# Reading mutations at an antibody interface with an AlpA family protein

The surface this antibody Fv covers on its target, a bacterial AlpA family phage regulatory protein, comprises a proline-rich loop, a helix with several charged side chains, and the short tail beyond that helix. Nothing here comes from measurement: every structure and every effect is a prediction.

Target sequence: MLSNVLRPKYAIKMLGISRAKFFDMQNPNSPRFEPTFPKRIRLGANSVGYLEHEIMEWLKSRQEA

Starting design: VH: QVQLVQSGAEVKKPGSSVKVSCKASGYTFKSHSIHWVRQAPGQGLEWMGIIPLNKGTAYYNQRFKGRVTITADESTSTAYMELSSLRSEDTAVYYCARGGRLDKYFDYWGQGTLVTVSS VL: DIVMTQTPLSLSVTPGQPASISCRSSQSLVTSGGLILLHWYLQKPGQSPQLLIYKNSNRASGVPDRFSGSGSGTDFTLKISRVEAEDVGVYYCMQTLQLPLTFGQGTKLEIK

Binder residues are marked HC (heavy chain) or LC (light chain), and unmarked residues belong to the target. Numbering runs sequentially along each chain. Every step is compared with the reference, the best design so far.

## Step 1: HC Lys104Asp

Problem: HC Lys104, in CDR-H3, forms a salt bridge with Glu34 and rests on Pro35, close to the like charge of Arg62. What does aspartate do here?

Solution: The mutation is expected to reduce affinity. No reliable pose emerges, but a short acid probably covers Pro35 poorly and may repel Glu34.

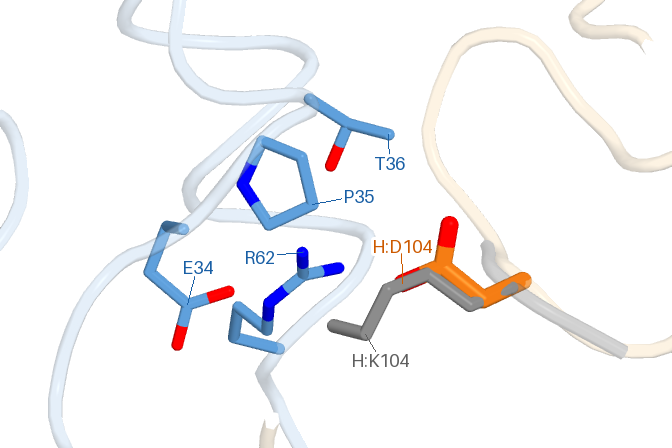
HC Lys104Asp, with the old side chain gray, the new one orange, and target residues Glu34, Pro35, Thr36 and Arg62 blue. Here and below, any dashes link polar atoms that lie close in one sampled model; some don't hold up in repeat predictions, and the text doesn't count them.

## Step 2: HC Lys104Ala

Problem: What if the same lysine, lying among Glu34, Pro35 and Arg62, becomes alanine?

Solution: This variant is predicted to bind more weakly, and its placement is uncertain. Alanine adds no negative charge, so lost reach toward Pro35 may be what it shares with aspartate.

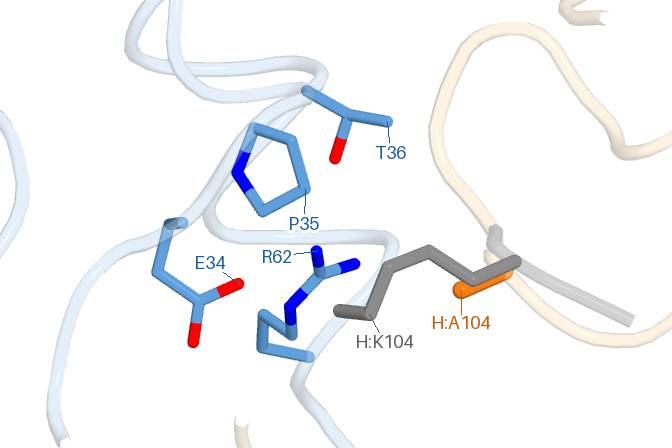
HC Lys104Ala beside target Glu34, Pro35, Thr36 and Arg62.

## Step 3: HC Tyr59Phe

Problem: HC Tyr59, in CDR-H2, lies against Pro28, Phe33 and Pro35. Does removing its hydroxyl matter?

Solution: The change is predicted to be harmful. The variant has no dependable pose, and the tyrosine's packing contacts do not explain why the hydroxyl should count.

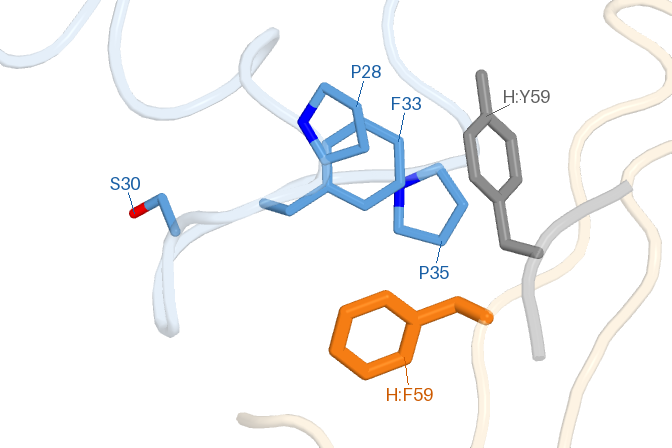
HC Tyr59Phe with target Pro28, Ser30, Phe33 and Pro35.

## Step 4: LC Gln98Tyr

Problem: LC Gln98, in CDR-L3, only grazes Pro31. How does an aromatic ring fare there?

Solution: The modelled interface deteriorates. Tyrosine often stacks on proline, but this complex cannot be placed with confidence, so the cause stays open.

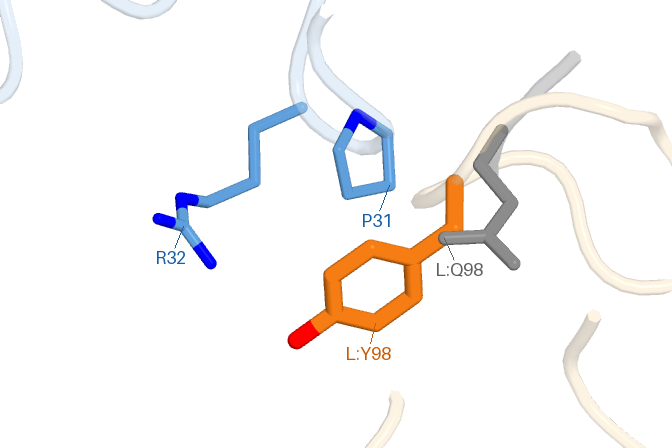
LC Gln98Tyr near target Pro31 and Arg32.

## Step 5: HC Tyr59Lys

Problem: What happens when lysine replaces the HC Tyr59 ring against Pro28, Phe33 and Pro35?

Solution: Weaker binding is predicted. The new contacts are uncertain, though a flexible, charged chain seems a poor substitute for a broad ring on this nonpolar patch.

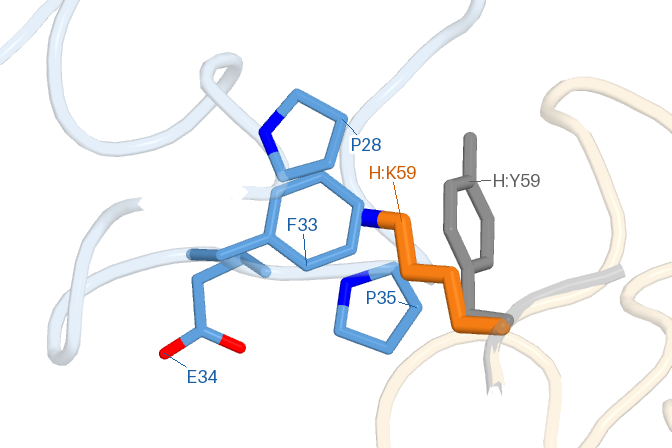
HC Tyr59Lys laid onto the reference pose, with target Pro28, Phe33, Glu34 and Pro35.

## Step 6: HC Arg101Asp

Problem: HC Arg101, in CDR-H3, makes a salt bridge with Glu57 on the helix. What follows from reversing its charge?

Solution: The reversal is expected to reduce affinity. No trustworthy pose results, but an acid is plausibly unwelcome beside a helix bearing both Glu54 and Glu57.

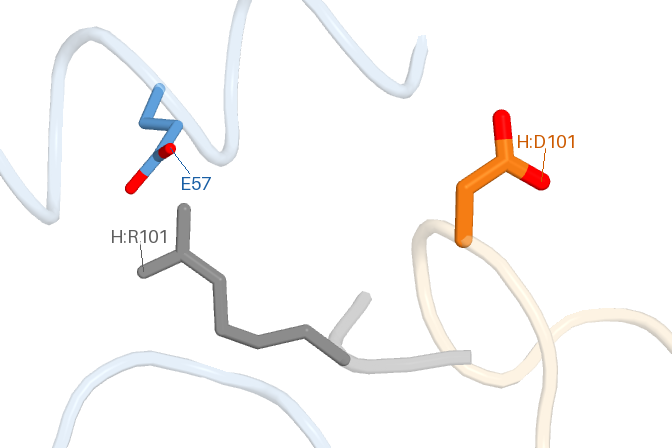
HC Arg101Asp laid onto the reference pose, with target Glu57.

## Step 7: LC Leu99Gly

Problem: LC Leu99, in CDR-L3, sits against Phe33 and Pro35. How does glycine compare?

Solution: Glycine is predicted to be harmful, and the binding geometry is unresolved. Removing the side chain probably gives up nonpolar contact and may loosen the binder's loop.

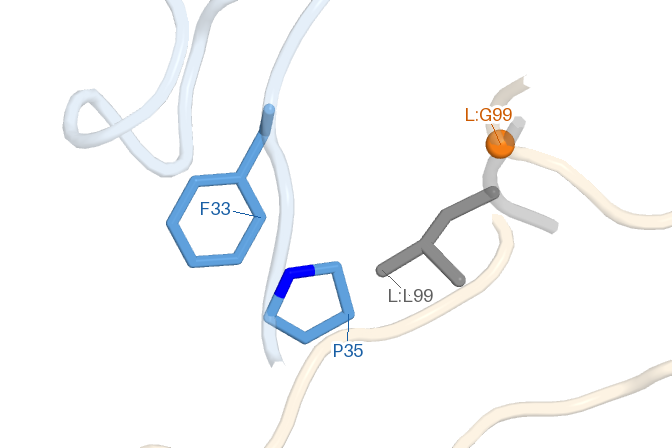
LC Leu99Gly with target Phe33 and Pro35.

## Step 8: HC Asn54Gln

Problem: HC Asn54, in CDR-H2, just brushes Lys39. What does one extra methylene do?

Solution: The design is predicted to bind more weakly. Its pose is uncertain, and so faint an original contact offers no explanation. The starting design is still the reference.

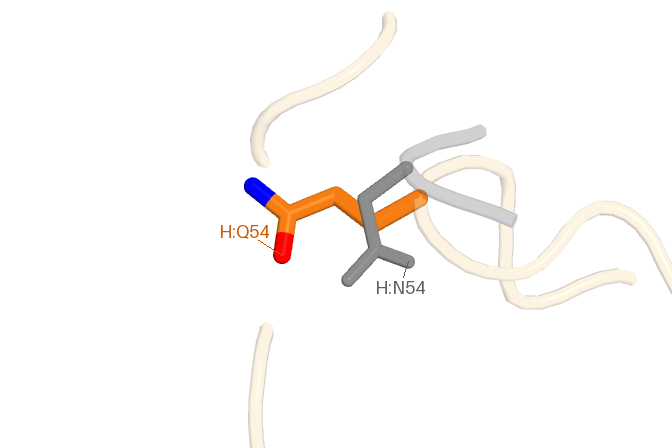
HC Asn54Gln, with no target residue close enough to be drawn.

## Step 9: HC Leu102Tyr

Problem: HC Leu102, in CDR-H3, contacts Glu57, Trp58 and Ser61, while its backbone hydrogen-bonds to Thr36 and Arg62. What does tyrosine change?

Solution: The modelled interface improves, and this variant becomes the reference. Tyrosine lies against Glu57 and Trp58, keeps the backbone bond to Thr36 and adds a hydrogen bond to Glu57. A large ring with a polar tip appears to suit this mixed surface, even though HC Arg101 loses its salt bridge to Glu57.

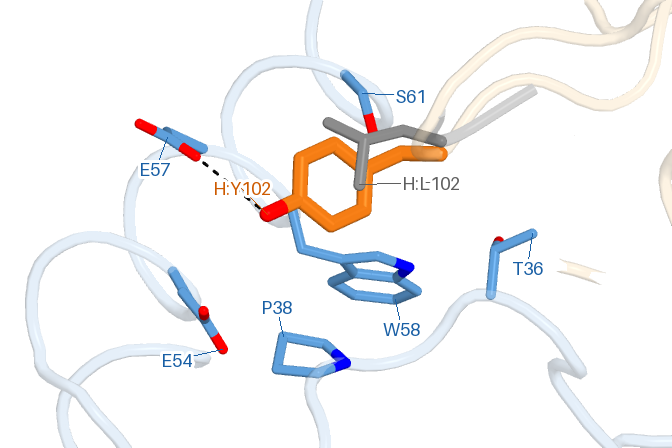
HC Leu102Tyr among target Thr36, Pro38, Glu54, Glu57, Trp58 and Ser61.

## Step 10: LC Gln98Glu

Problem: LC Gln98 now rests on Pro31. What if its amide becomes an acid?

Solution: The mutation is expected to reduce affinity. Glutamate still meets Pro31, and HC Tyr102 gains contact with Thr36, so the contacts leave the loss unexplained. Placing an unpaired charge beside proline may carry a cost.

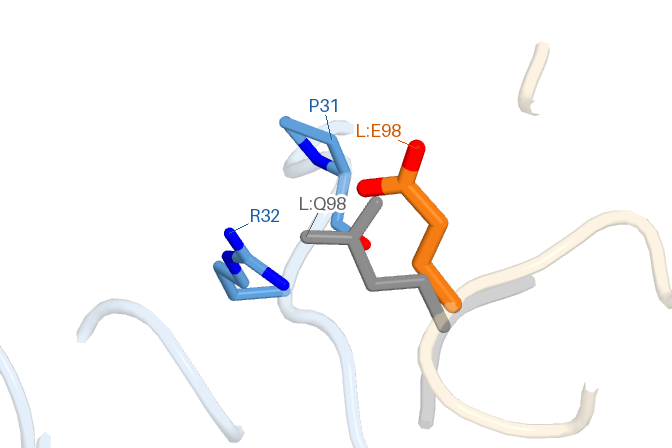
LC Gln98Glu near target Pro31 and Arg32.

## Step 11: LC Leu97His

Problem: LC Leu97, in CDR-L3, makes only glancing contact with Glu34 and Arg62. What is the effect of histidine?

Solution: The swap is predicted to be harmless, and the reference stands. Histidine makes no lasting target contact, suggesting that this side chain contributes little.

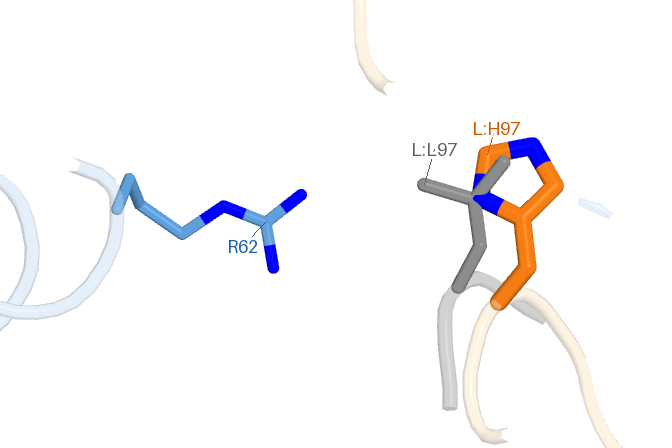
LC Leu97His near target Arg62.

## Step 12: HC Ile50Tyr

Problem: HC Ile50, in CDR-H2, presses against Pro35. How does tyrosine fare in its place?

Solution: The modelled interface deteriorates sharply, with no convincing pose. Several binder side chains already surround Pro35, so there may be no room for the ring.

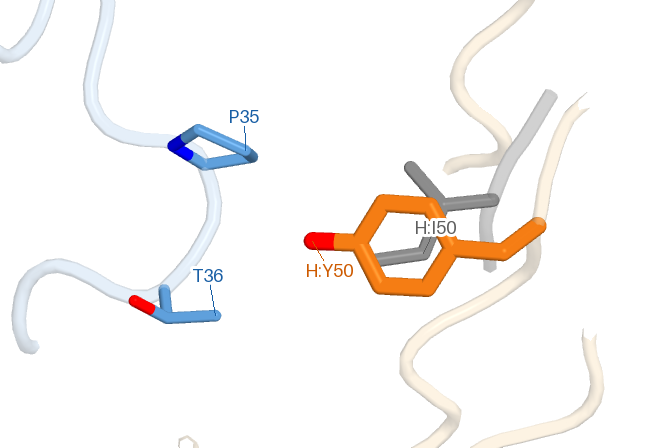
HC Ile50Tyr beside target Pro35 and Thr36.

## Step 13: LC Leu99Pro

Problem: What happens if LC Leu99, which touches Phe33 and Pro35, becomes proline?

Solution: Predicted affinity is about the same, so leucine stays. Proline keeps the Pro35 contact but not Phe33. Elsewhere, HC Lys104 gains contact with Thr36, while HC Pro52 leaves Pro35 and LC Gln98 leaves Pro31. Unlike glycine, proline offers nonpolar surface and rigidity, which may suffice.

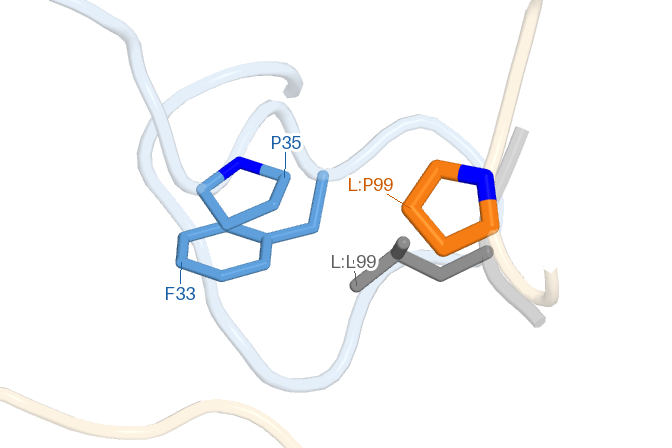
LC Leu99Pro with target Phe33 and Pro35.

## Step 14: HC Lys104Leu

Problem: HC Lys104 still pairs with Glu34 and lies on Pro35, near Arg62. What does leucine do?

Solution: Leucine is expected to enhance affinity and is carried forward. It gives up the salt bridge but keeps the Pro35 contact, which HC Pro52 loses. Arg62 gains a salt bridge with HC Asp103 and a hydrogen bond with the backbone of HC Tyr102, which also settles against Thr36. Leucine probably relieves repulsion with Arg62 while supplying bulk that alanine and aspartate lack.

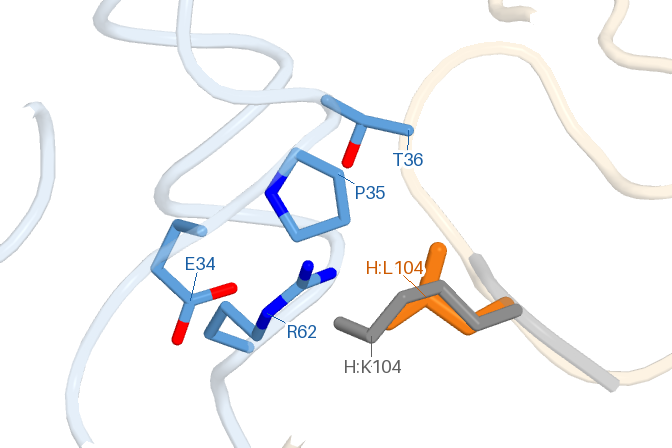
HC Lys104Leu beside target Glu34, Pro35, Thr36 and Arg62.

## Step 15: HC Asp103Glu

Problem: HC Asp103, in CDR-H3, now forms a salt bridge with Arg62. Does a longer acid make a difference?

Solution: The change is predicted to be harmless but is not adopted. Glutamate merely skims Ser61 and Arg62, which suggests that this particular salt bridge is worth little.

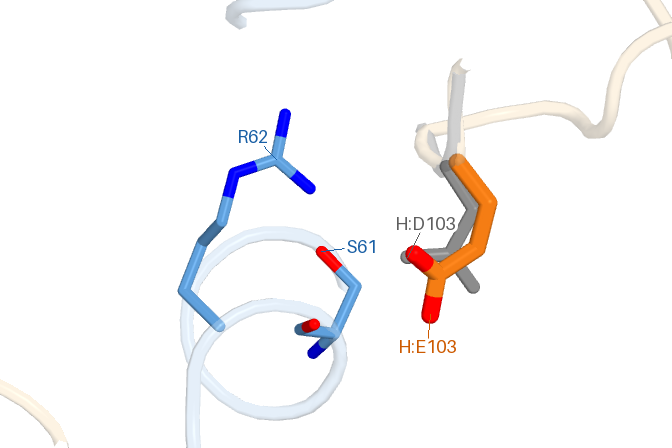
HC Asp103Glu near target Ser61 and Arg62.

## Step 16: HC Tyr102Asn

Problem: HC Tyr102 lies against Thr36, Glu57 and Trp58, hydrogen-bonding to Glu57 and, through its backbone, to Thr36 and Arg62. How does asparagine compare?

Solution: The variant is predicted to bind far more weakly. Asparagine touches Trp58 and Ser61 and hydrogen-bonds to the latter, but the other contacts vanish, as does the salt bridge from HC Asp103 to Arg62. It seems too small to span loop and helix as leucine and tyrosine do.

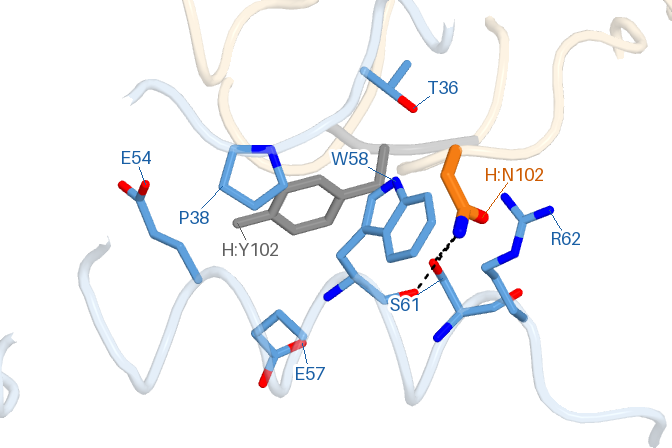
HC Tyr102Asn among target residues including Thr36, Glu57, Trp58, Ser61 and Arg62.

## Step 17: LC Thr96Asp

Problem: LC Thr96, in CDR-L3, has no consistent contact with the target. What does an acid do here?

Solution: The modelled interface improves greatly, giving a new reference. Aspartate forms a salt bridge and a backbone hydrogen bond with Arg62, which drops its bonds to HC Tyr102 and HC Asp103. HC Leu104 now touches Arg62, and LC Thr31 lies against Gln63 and hydrogen-bonds to its backbone. The acid probably holds Arg62 in a way that lets its neighbours fit more closely.

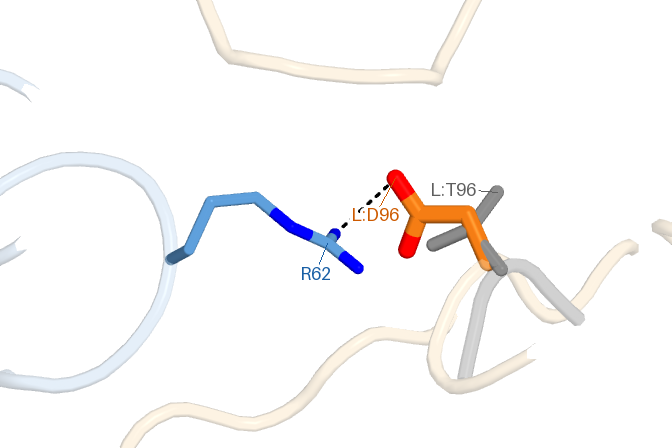
LC Thr96Asp with target Arg62.

## Step 18: HC Asp103His

Problem: HC Asp103 now only brushes Ser61 and Arg62. What follows from substituting histidine?

Solution: Expected affinity is essentially unchanged, and the reference stays. The histidine's backbone hydrogen-bonds to Ser61 and LC Gly33 gains a backbone bond with Gln63, while HC Tyr102 loses its hydrogen bond to Glu57. These shifts may cancel out.

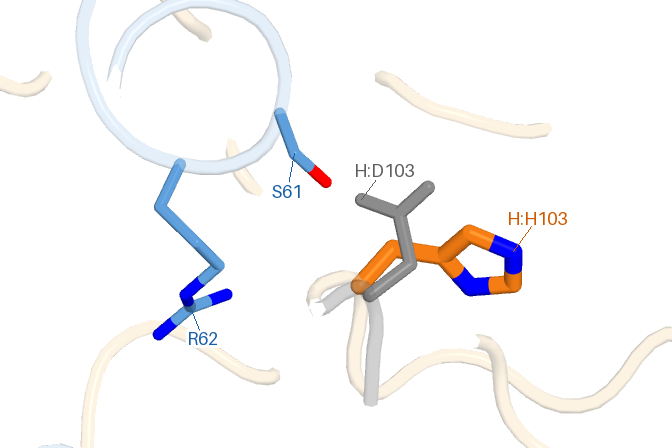
HC Asp103His near target Ser61 and Arg62.

## HC Leu102Tyr + HC Lys104Leu + LC Thr96Asp

The best design overall carries these three mutations and is predicted to bind far more tightly than the start, with a confidently modelled interface.

Final design: VH: QVQLVQSGAEVKKPGSSVKVSCKASGYTFKSHSIHWVRQAPGQGLEWMGIIPLNKGTAYYNQRFKGRVTITADESTSTAYMELSSLRSEDTAVYYCARGGRYDLYFDYWGQGTLVTVSS VL: DIVMTQTPLSLSVTPGQPASISCRSSQSLVTSGGLILLHWYLQKPGQSPQLLIYKNSNRASGVPDRFSGSGSGTDFTLKISRVEAEDVGVYYCMQDLQLPLTFGQGTKLEIK

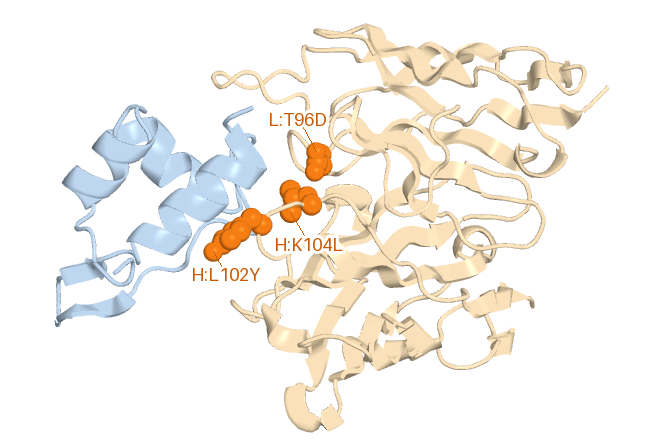
The final complex, with the target pale blue, the binder pale orange, and the side chains that differ from the start as orange spheres.

## What this target wants from a binder

On the target's loop, the predictions favor a snug, largely nonpolar enclosure for Pro35, built from HC Ile50, HC Pro52, HC Tyr59, HC Leu104 and LC Leu99, with proline tolerated at the last. HC Lys55 adds hydrogen bonds to the loop's backbone.

Along the helix, they favor a large ring with a polar tip at HC 102, against Glu57 and Trp58, and an acid at LC 96 to pair with Arg62. HC Arg101 pairs with Glu54 in the final model, while LC Thr31, LC Gly33 and LC Leu35 hold the helix end and tail. LC 97 and HC 103 tolerate the substitutions tried.

The predictions argue against small side chains at HC 102 or HC 104, glycine at LC 99, a bulky ring at HC 50 and an acid at HC 101. They also favor keeping HC Tyr59, HC Asn54 and LC Gln98 over every replacement tried.